# Designing a minibinder against a bacterial amidohydrolase family protein

The target is an amidohydrolase family protein from Dethiosulfatibacter aminovorans, possibly a single domain of it.

Target sequence: MDASIIFINGNIVTMDNGMIAEALAVENERILYVGDNSQAMKYLSVDTCVVNLKGKTITPVYNRTNPLGFIDDILREAAESNKDNRIYELLESMTLKASRDKKTGMIREGYLADIVVLDSNPLVLSFEMLESINLESVYIDGSLVYEATKREI

Starting binder sequence: KKIVIAEVKLKVKNDDGDEFTLTLEVVIEDGEFYLEITYNGNTYIINVPDFSEEVIDEIVEVVKDFLEENGNGDLTKEQIKALLKALVKIIKKQ

Here is the predicted structure of the unmutated complex.
């Protein structure tokens, strides 16, 4: 099988039993592989787009209709749960709500490639610093649907 | 002189199901900030006096009206606001 996109050198927050991976391979609309860089690169073909994440973070998309609300959704989850503001637990709760019968809400082989690329890792930031995270891109069904660019003056 | 300092692009479907890109760019020209809104070959430009919540809400209305005039009635104000807030956040990190 050949990947349409391979992401490397990242922090892939899978929400699959706490696994953090470094690479992700996508075949069309679905996740082909999630794990280490070298194994992901075995799916390289002449048509593959390779994305160097440069240490940036990937999370699942939890709201396909408004994926840009990712940070606001975490904040809303914290307010609604009235729980400890542990970000991983908030993401776990969001994962359970996102899809129980569809292959979404996790980064797992065979699941839909619904992912957000973030400029920093929410799991290593304080809750107050969540607002500082920028979404750099969003993929839905393995297709790029949002992209942000900052130009230096 | 016109300098684009940040942009966001969102792929959307119009009322007929065709895909187009909505582009929002923040531009500096002659010391003034502008928002350029591009969709399906049409461009609208608005002066941005500040990035207060009140101005953001006004811009959301402008973008919504522009999209409806250009064949996209499906993108919601919530989605437009999220896009605009993402753009503003990029600028504030400068």
């Amino acid at each position: 099988m050949d990947a349409s996109i391979i992401f490397i050198n990242g922090n892939i927050v899978t929400m699959d039993n706490g696994m953090i991976a470094e690479a992700l391979a996508v075949e069309n609309e679905r996740i082909l592989y999630v794990g280490d860089n070298s194994q992901a690169m075995k799916y390289l073909s002449v048509d593959t787009c390779v994305v160097n994440l440069k240490g940036k973070t990937i999370t699942p998309v939890y709201n396909r209709t408004n994926p840009l609300g990712f940070i606001d959704d975490i904040l809303r989850e914290a307010a609604e749960s009235n729980k400890d503001n542990r970000i991983y637990e908030l993401l776990e709760s969001m994962t359970l709500k996102a899809s129980r019968d569809k292959k979404t809400g996790m980064i797992r082989e065979g699941y839909l490639a619904d992912i957000v690329v973030l400029d920093s890792n929410p799991l290593v930031l304080s809750f107050e610093m969540l607002e500082s995270i920028n979404l750099e891109s969003v993929y839905i069904d393995g297709s790029l649907v949002y992209e942000a660019t900052k130009r230096e003056i | 002189k016109k300098i684009v300092i940040a942009e966001v692009k969102l792929k959307v479907k119009n009322d007929d199901g065709d895909e187009f890109t909505l582009t929002l760019e923040v531009v500096i020209e002659d010391g003034e900030f502008y928002l350029e809104i591009t969709y399906n070959g049409n461009t609208y430009i608005i002066n941005v006096p500040d990035f207060s919540e009140e101005v953001i809400d006004e811009i959301v209305e402008v973008v919504k009206d522009f999209l409806e005039e250009n064949g996209n009635g499906d993108l919601t104000k919530e989605q437009i606001k999220a896009l605009l807030k993402a753009l503003v956040k990029i600028i504030k990190k400068q």

All structures and binding outcomes here come from computational prediction, not from measurement.

## The first strand and the second helix

The first variant, V4I/A6K/A86F, is strongly disfavored by the calculation compared with the starting binder, our initial reference. Binder V4 and A6, in the first strand, only graze target R151 and T149, and A86, in the second helix, only grazes target Y146. The variant yields no reliable bound structure. All three side chains grow, so crowding is plausible, but no single swap can be blamed.

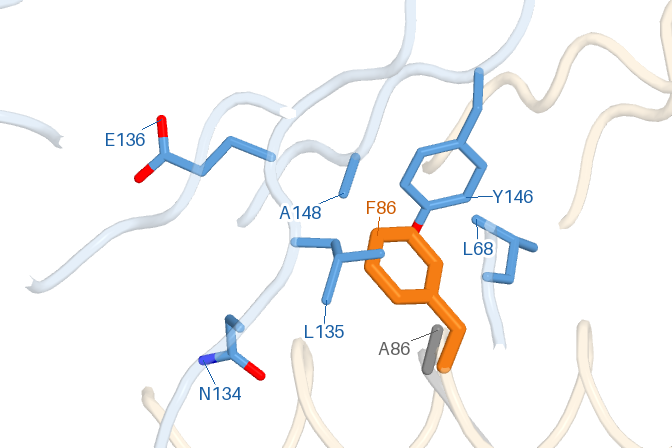
A86F, with the variant laid onto the earlier pose near target L68, L135 and Y146, shows the old side chain in gray, the new one in orange and target residues in blue. Only one of the repeated predictions is pictured each time, with dashes for its possible hydrogen bonds; the discussion ignores those that don't recur across predictions.

With K89R, computed binding goes up. In the second helix, binder K89 hydrogen bonds to the backbone of target E131 and I133 and rests against N134. Arginine instead packs against target I71 and forms a salt bridge with D72, while binder I90 loses touch with target A148. The longer reach and broad charged tip of arginine probably suit this acidic site. The variant becomes the reference.

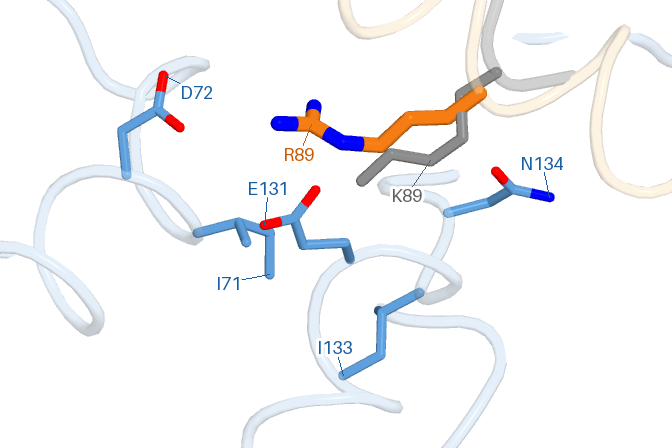
K89R is shown with target I71, D72, E131, I133 and N134.

A82Y comes out behind in the prediction. Either side chain at this helix position packs against target L68. With tyrosine, binder L10 also reaches L68 and R89 hydrogen bonds to target N134, but binder K85 loses its salt bridge to target D72 and R89 leaves I71. The bulky ring may shift the helix, so alanine stays.

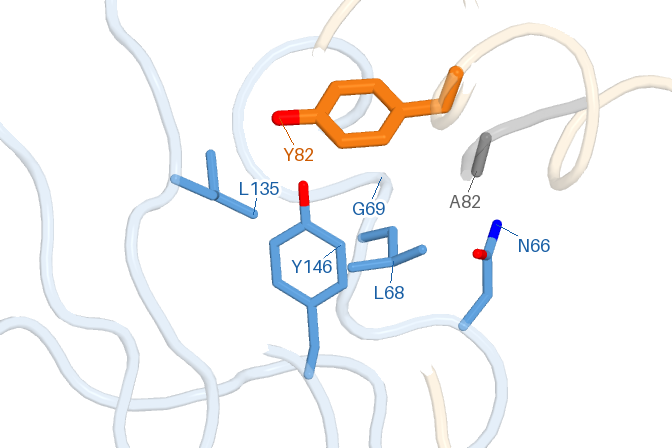
A82Y is shown with target N66, L68 and G69.

For E7I/K11F/R89E, computed binding falls sharply, and the reference stands. Binder positions 7 and 11 keep their backbone hydrogen bonds to target T149 and V145, and F11 adds packing against L144 and Y146. However, E89 gives up the contacts with target I71 and D72, and binder Q79 leaves target N66. A negative charge near target D72 and E131 is a plausible cost, though it is not tested alone.

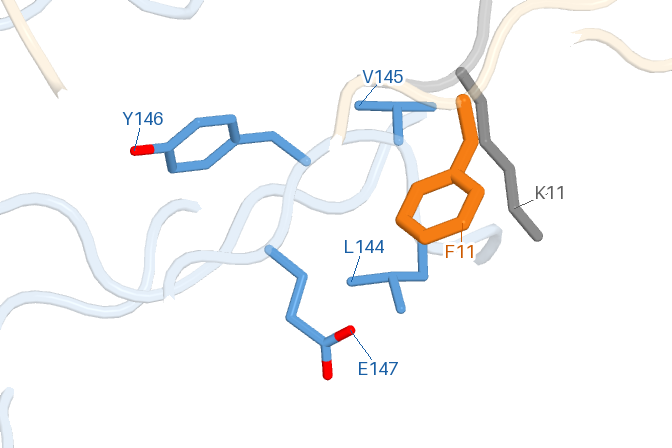
K11F is shown with target L144, V145, Y146 and E147.

## The ends of the chain and the helix face

I3A leaves computed binding about level. Near the start of the first strand, binder I3 packs against target I153, whereas alanine makes no lasting contact. Binder I90 gains a backbone hydrogen bond to target N134, and Q94 leaves target K150. The packing at position 3 seems dispensable, but the swap is not adopted.

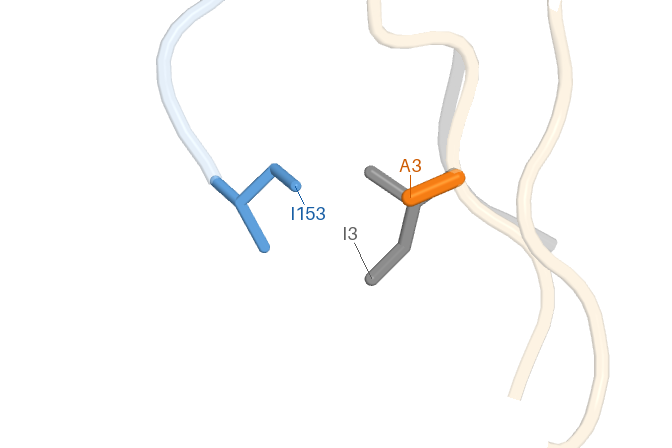
I3A is shown beside target I153.

The calculation favors I5L/V62I/A86N. Binder L5 keeps the backbone hydrogen bond to target R151, and position 62, in the first helix, has no persistent target contact before or after. Where alanine only grazed target Y146, N86 hydrogen bonds to the backbone of L68 and packs against L135. Binder L10 also reaches L68. A compact amide is well suited to an exposed loop backbone, though its share of the gain is unknown. All three swaps enter the reference.

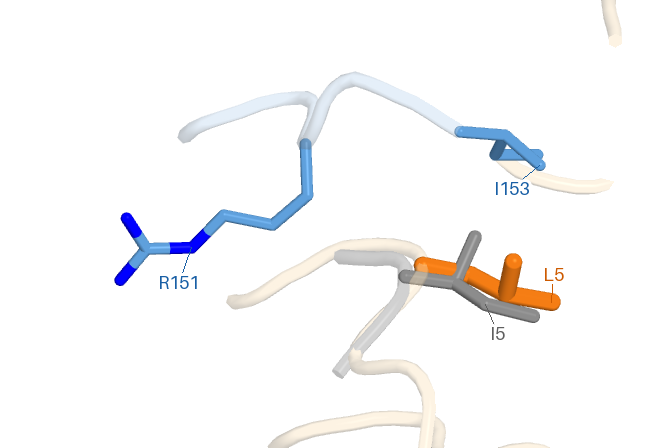
I5L is shown with target R151 and I153.

Q79V/A82S/Q94L comes out ahead in the prediction and becomes the new reference. Binder V79 loses glutamine's hydrogen bond to the backbone of target T65 but still packs against N66. S82 keeps the contact with target L68 and adds a hydrogen bond to N66, which binder E78 now touches too. At the chain's end, L94 packs against target K150, which glutamine only brushed. Serine offers a hydroxyl with little bulk, and leucine can lie along a lysine's hydrocarbon stem, so either may contribute.

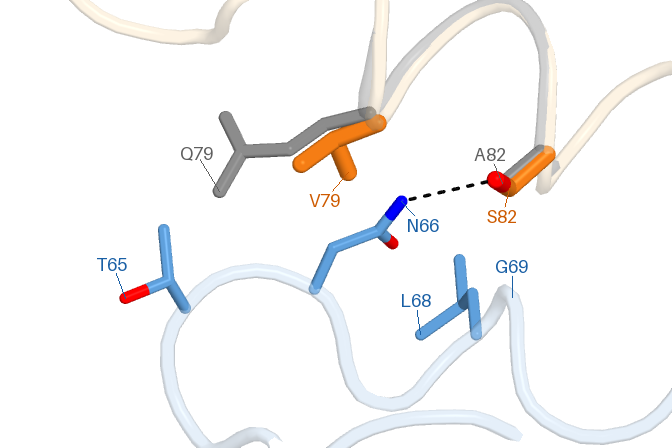
A82S and Q79V are shown with target T65, N66, L68 and G69.

## Along the paired strands

Computed binding goes down with L10G/E25D/I90Y, so the reference is kept. Glycine removes binder L10's packing against target L68, and generally makes a strand less stable. Position 25, in the second strand, loses a marginal contact with target R151. Y90 still touches target N134 but trades K150 for A148. New packing by binder K9, K85 and N86 apparently does not compensate.

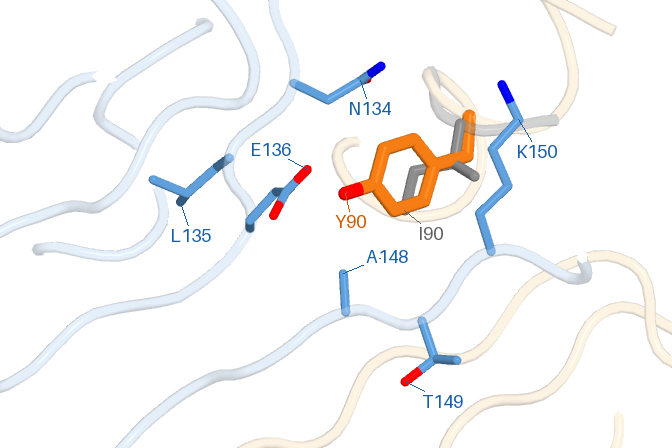
I90Y is shown with target N134, A148 and K150.

K9Y is heavily disfavored by the calculation and is dropped. Binder K9 pairs with target E147 through the backbone. Tyrosine keeps that pairing and adds packing and further hydrogen bonding to E147, while binder L10 gains contact with target Y146. These contacts do not explain the result. Lysine's positive charge may matter beside the acidic E147, even without a salt bridge.

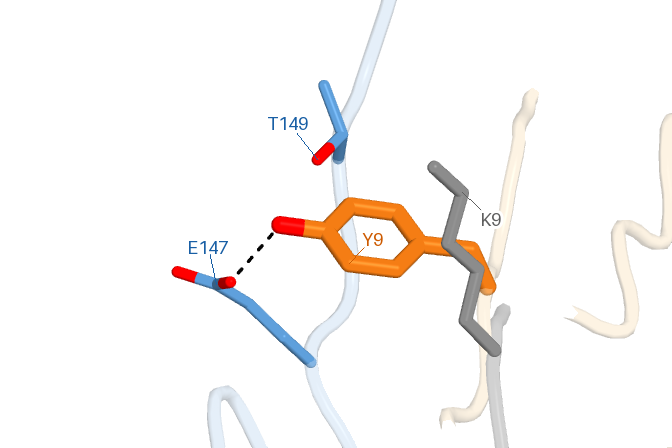
K9Y is shown with target E147 and T149.

E7D/K11M/R89A comes out roughly even in the prediction, leaving the reference in place. Binder D7 preserves the backbone bond to target T149 and the salt bridge to R151, and M11 meets target V145 as lysine did. A89 loses the packing against target I71 and E131 and the salt bridge to D72, and binder N86 leaves target L135. Arginine's contacts are therefore not essential in this setting, although the other swaps might mask a cost.

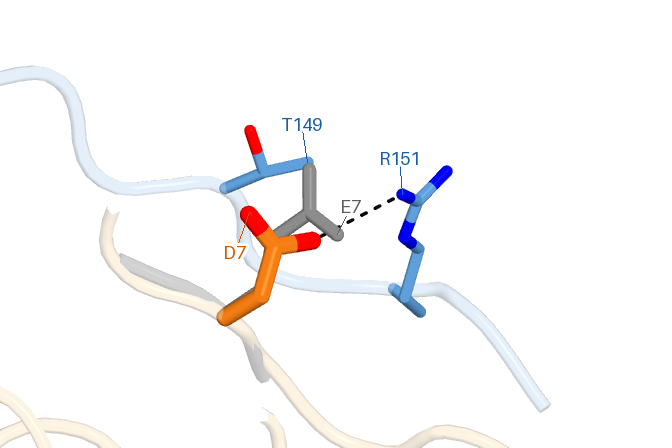
E7D is shown with target T149 and R151.

## Where strand and helix meet the target's loops

The calculation is essentially indifferent to E78D, which is not carried forward. In the second helix, binder E78 packs against target N66, while the shorter aspartate meets it through a backbone hydrogen bond. Either acid seems acceptable here.

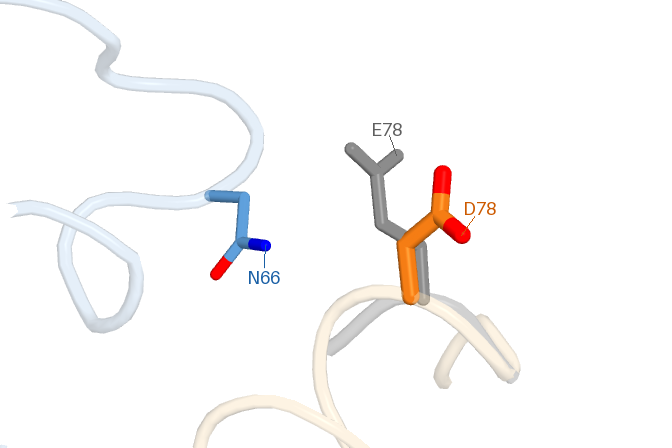
E78D is shown beside target N66.

V8L/K9M/L83V falls far behind in the prediction and is discarded. Binder L8 still packs against target Y146 and A148, and M9 keeps the backbone pairing with E147 but has no charge. The shorter V83 touches target L68 but no longer Y146. Binder L10 leaves L68, and N86 moves its hydrogen bonding from L68 to target L135 and Y146. Both the lost charge and the rearranged hydrophobic packing could contribute.

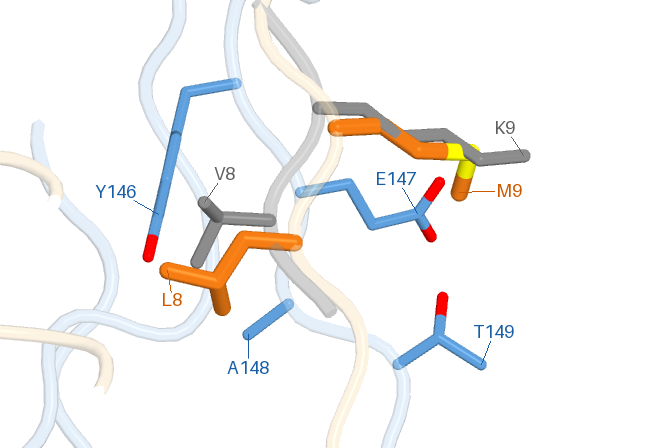
V8L and K9M are shown with target Y146, E147 and A148.

The calculation disfavors E78G/R89I/K93D, and the reference holds. Binder G78 hardly reaches target N66, and I89 packs against target S132 instead of I71, E131 and D72. Binder K93 forms a salt bridge with target D119 and hydrogen bonds to the backbone of S132. Aspartate finds target N134 and K150 instead, but sits near the like charge of D119. That repulsion may hurt, as may a flexible glycine within a helix.

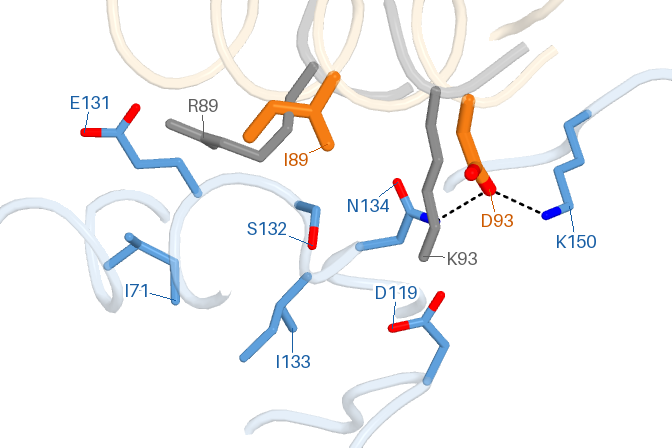
R89I and K93D are shown with target I71, D72, D119, S132 and K150.

V8N/K11W/V79N lowers computed binding and is also set aside. Binder N8 still lies against target Y146 and A148, W11 spreads from V145 across L144 to E147, and N79 replaces packing with hydrogen bonds to target N66 and the T65 backbone. Binder N86 leaves target L135. Despite the added contacts, putting a polar amide into the hydrophobic site at position 8 may be costly.

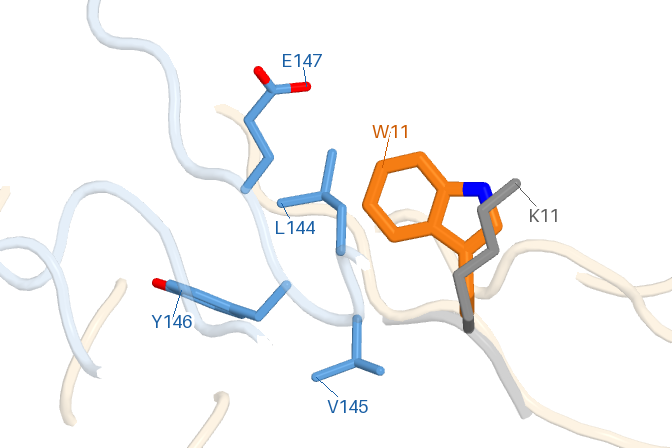
K11W is shown with target L144, V145, Y146 and E147.

With K9F/E78N/L83Y, computed binding drops steeply, and the swaps are rejected. Binder N78 still touches target N66, while Y83 keeps Y146 but loses L68. The strand slips by two residues: binder F9 pairs with target V145 instead of E147 and packs against L144 and V145, and V4 replaces L5 opposite target R151. Binder E7 loses its pairing with target T149, and V8 leaves A148. This shift in register is a likely cause, though no one swap can be tied to it.

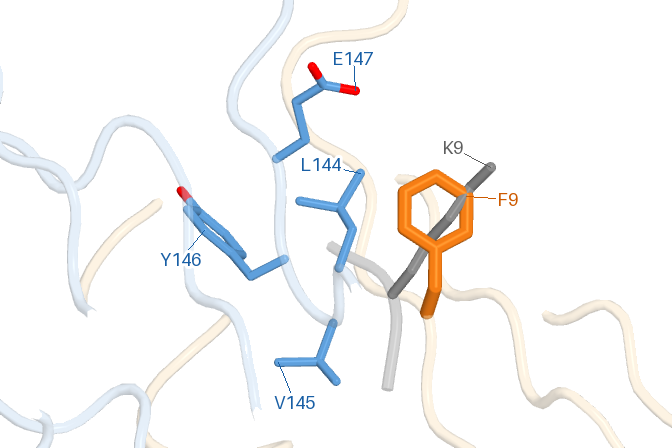
K9F is shown with the old binder laid onto the new pose, beside target L144, V145, Y146 and E147.

## The whole interface

The best design carries I5L/V62I/Q79V/A82S/A86N/K89R/Q94L. It comes out far ahead of the start in the prediction, and its interface is modelled with confidence.

Final binder sequence: KKIVLAEVKLKVKNDDGDEFTLTLEVVIEDGEFYLEITYNGNTYIINVPDFSEEVIDEIVEIVKDFLEENGNGDLTKEVIKSLLKNLVRIIKKL

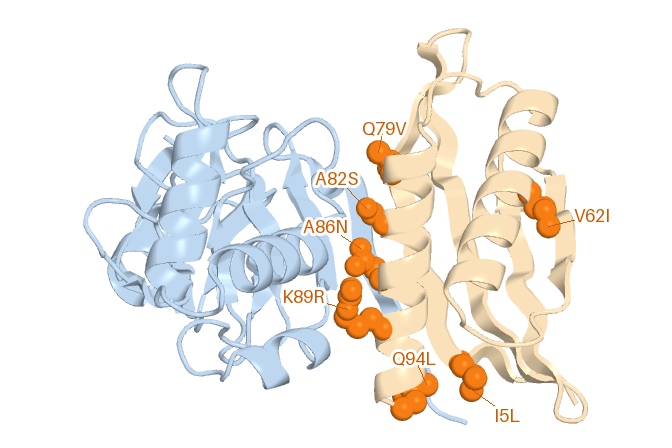
The final complex shows the target in pale blue and the binder in pale orange, with side chains that differ from the start as orange spheres.

The predictions favor a strand held in register, with binder positions 5, 7, 9 and 11 pairing with target R151, T149, E147 and V145. Lysine is preferred at 9, since every variant replacing it falls far behind, and either acid at 7 can meet target R151. Moderately sized hydrophobic residues, binder V8, L10 and L83, cover target L68, Y146 and A148.

Along the helix, the favored design places compact polar residues, S82 and N86, against target N66 and the L68 backbone, and hydrophobic V79, I90 and L94 against target N66, N134 and K150. Binder K85 and R89 face target D72, and K93 faces D119, although R89 appears replaceable in at least one setting.

The predictions discourage aromatic rings at binder positions 9 and 82, each tested alone. Evidence from combined swaps also argues against bulk at 86, acids at 89 and 93, and disturbing the hydrophobic residues at 8, 10 and 83.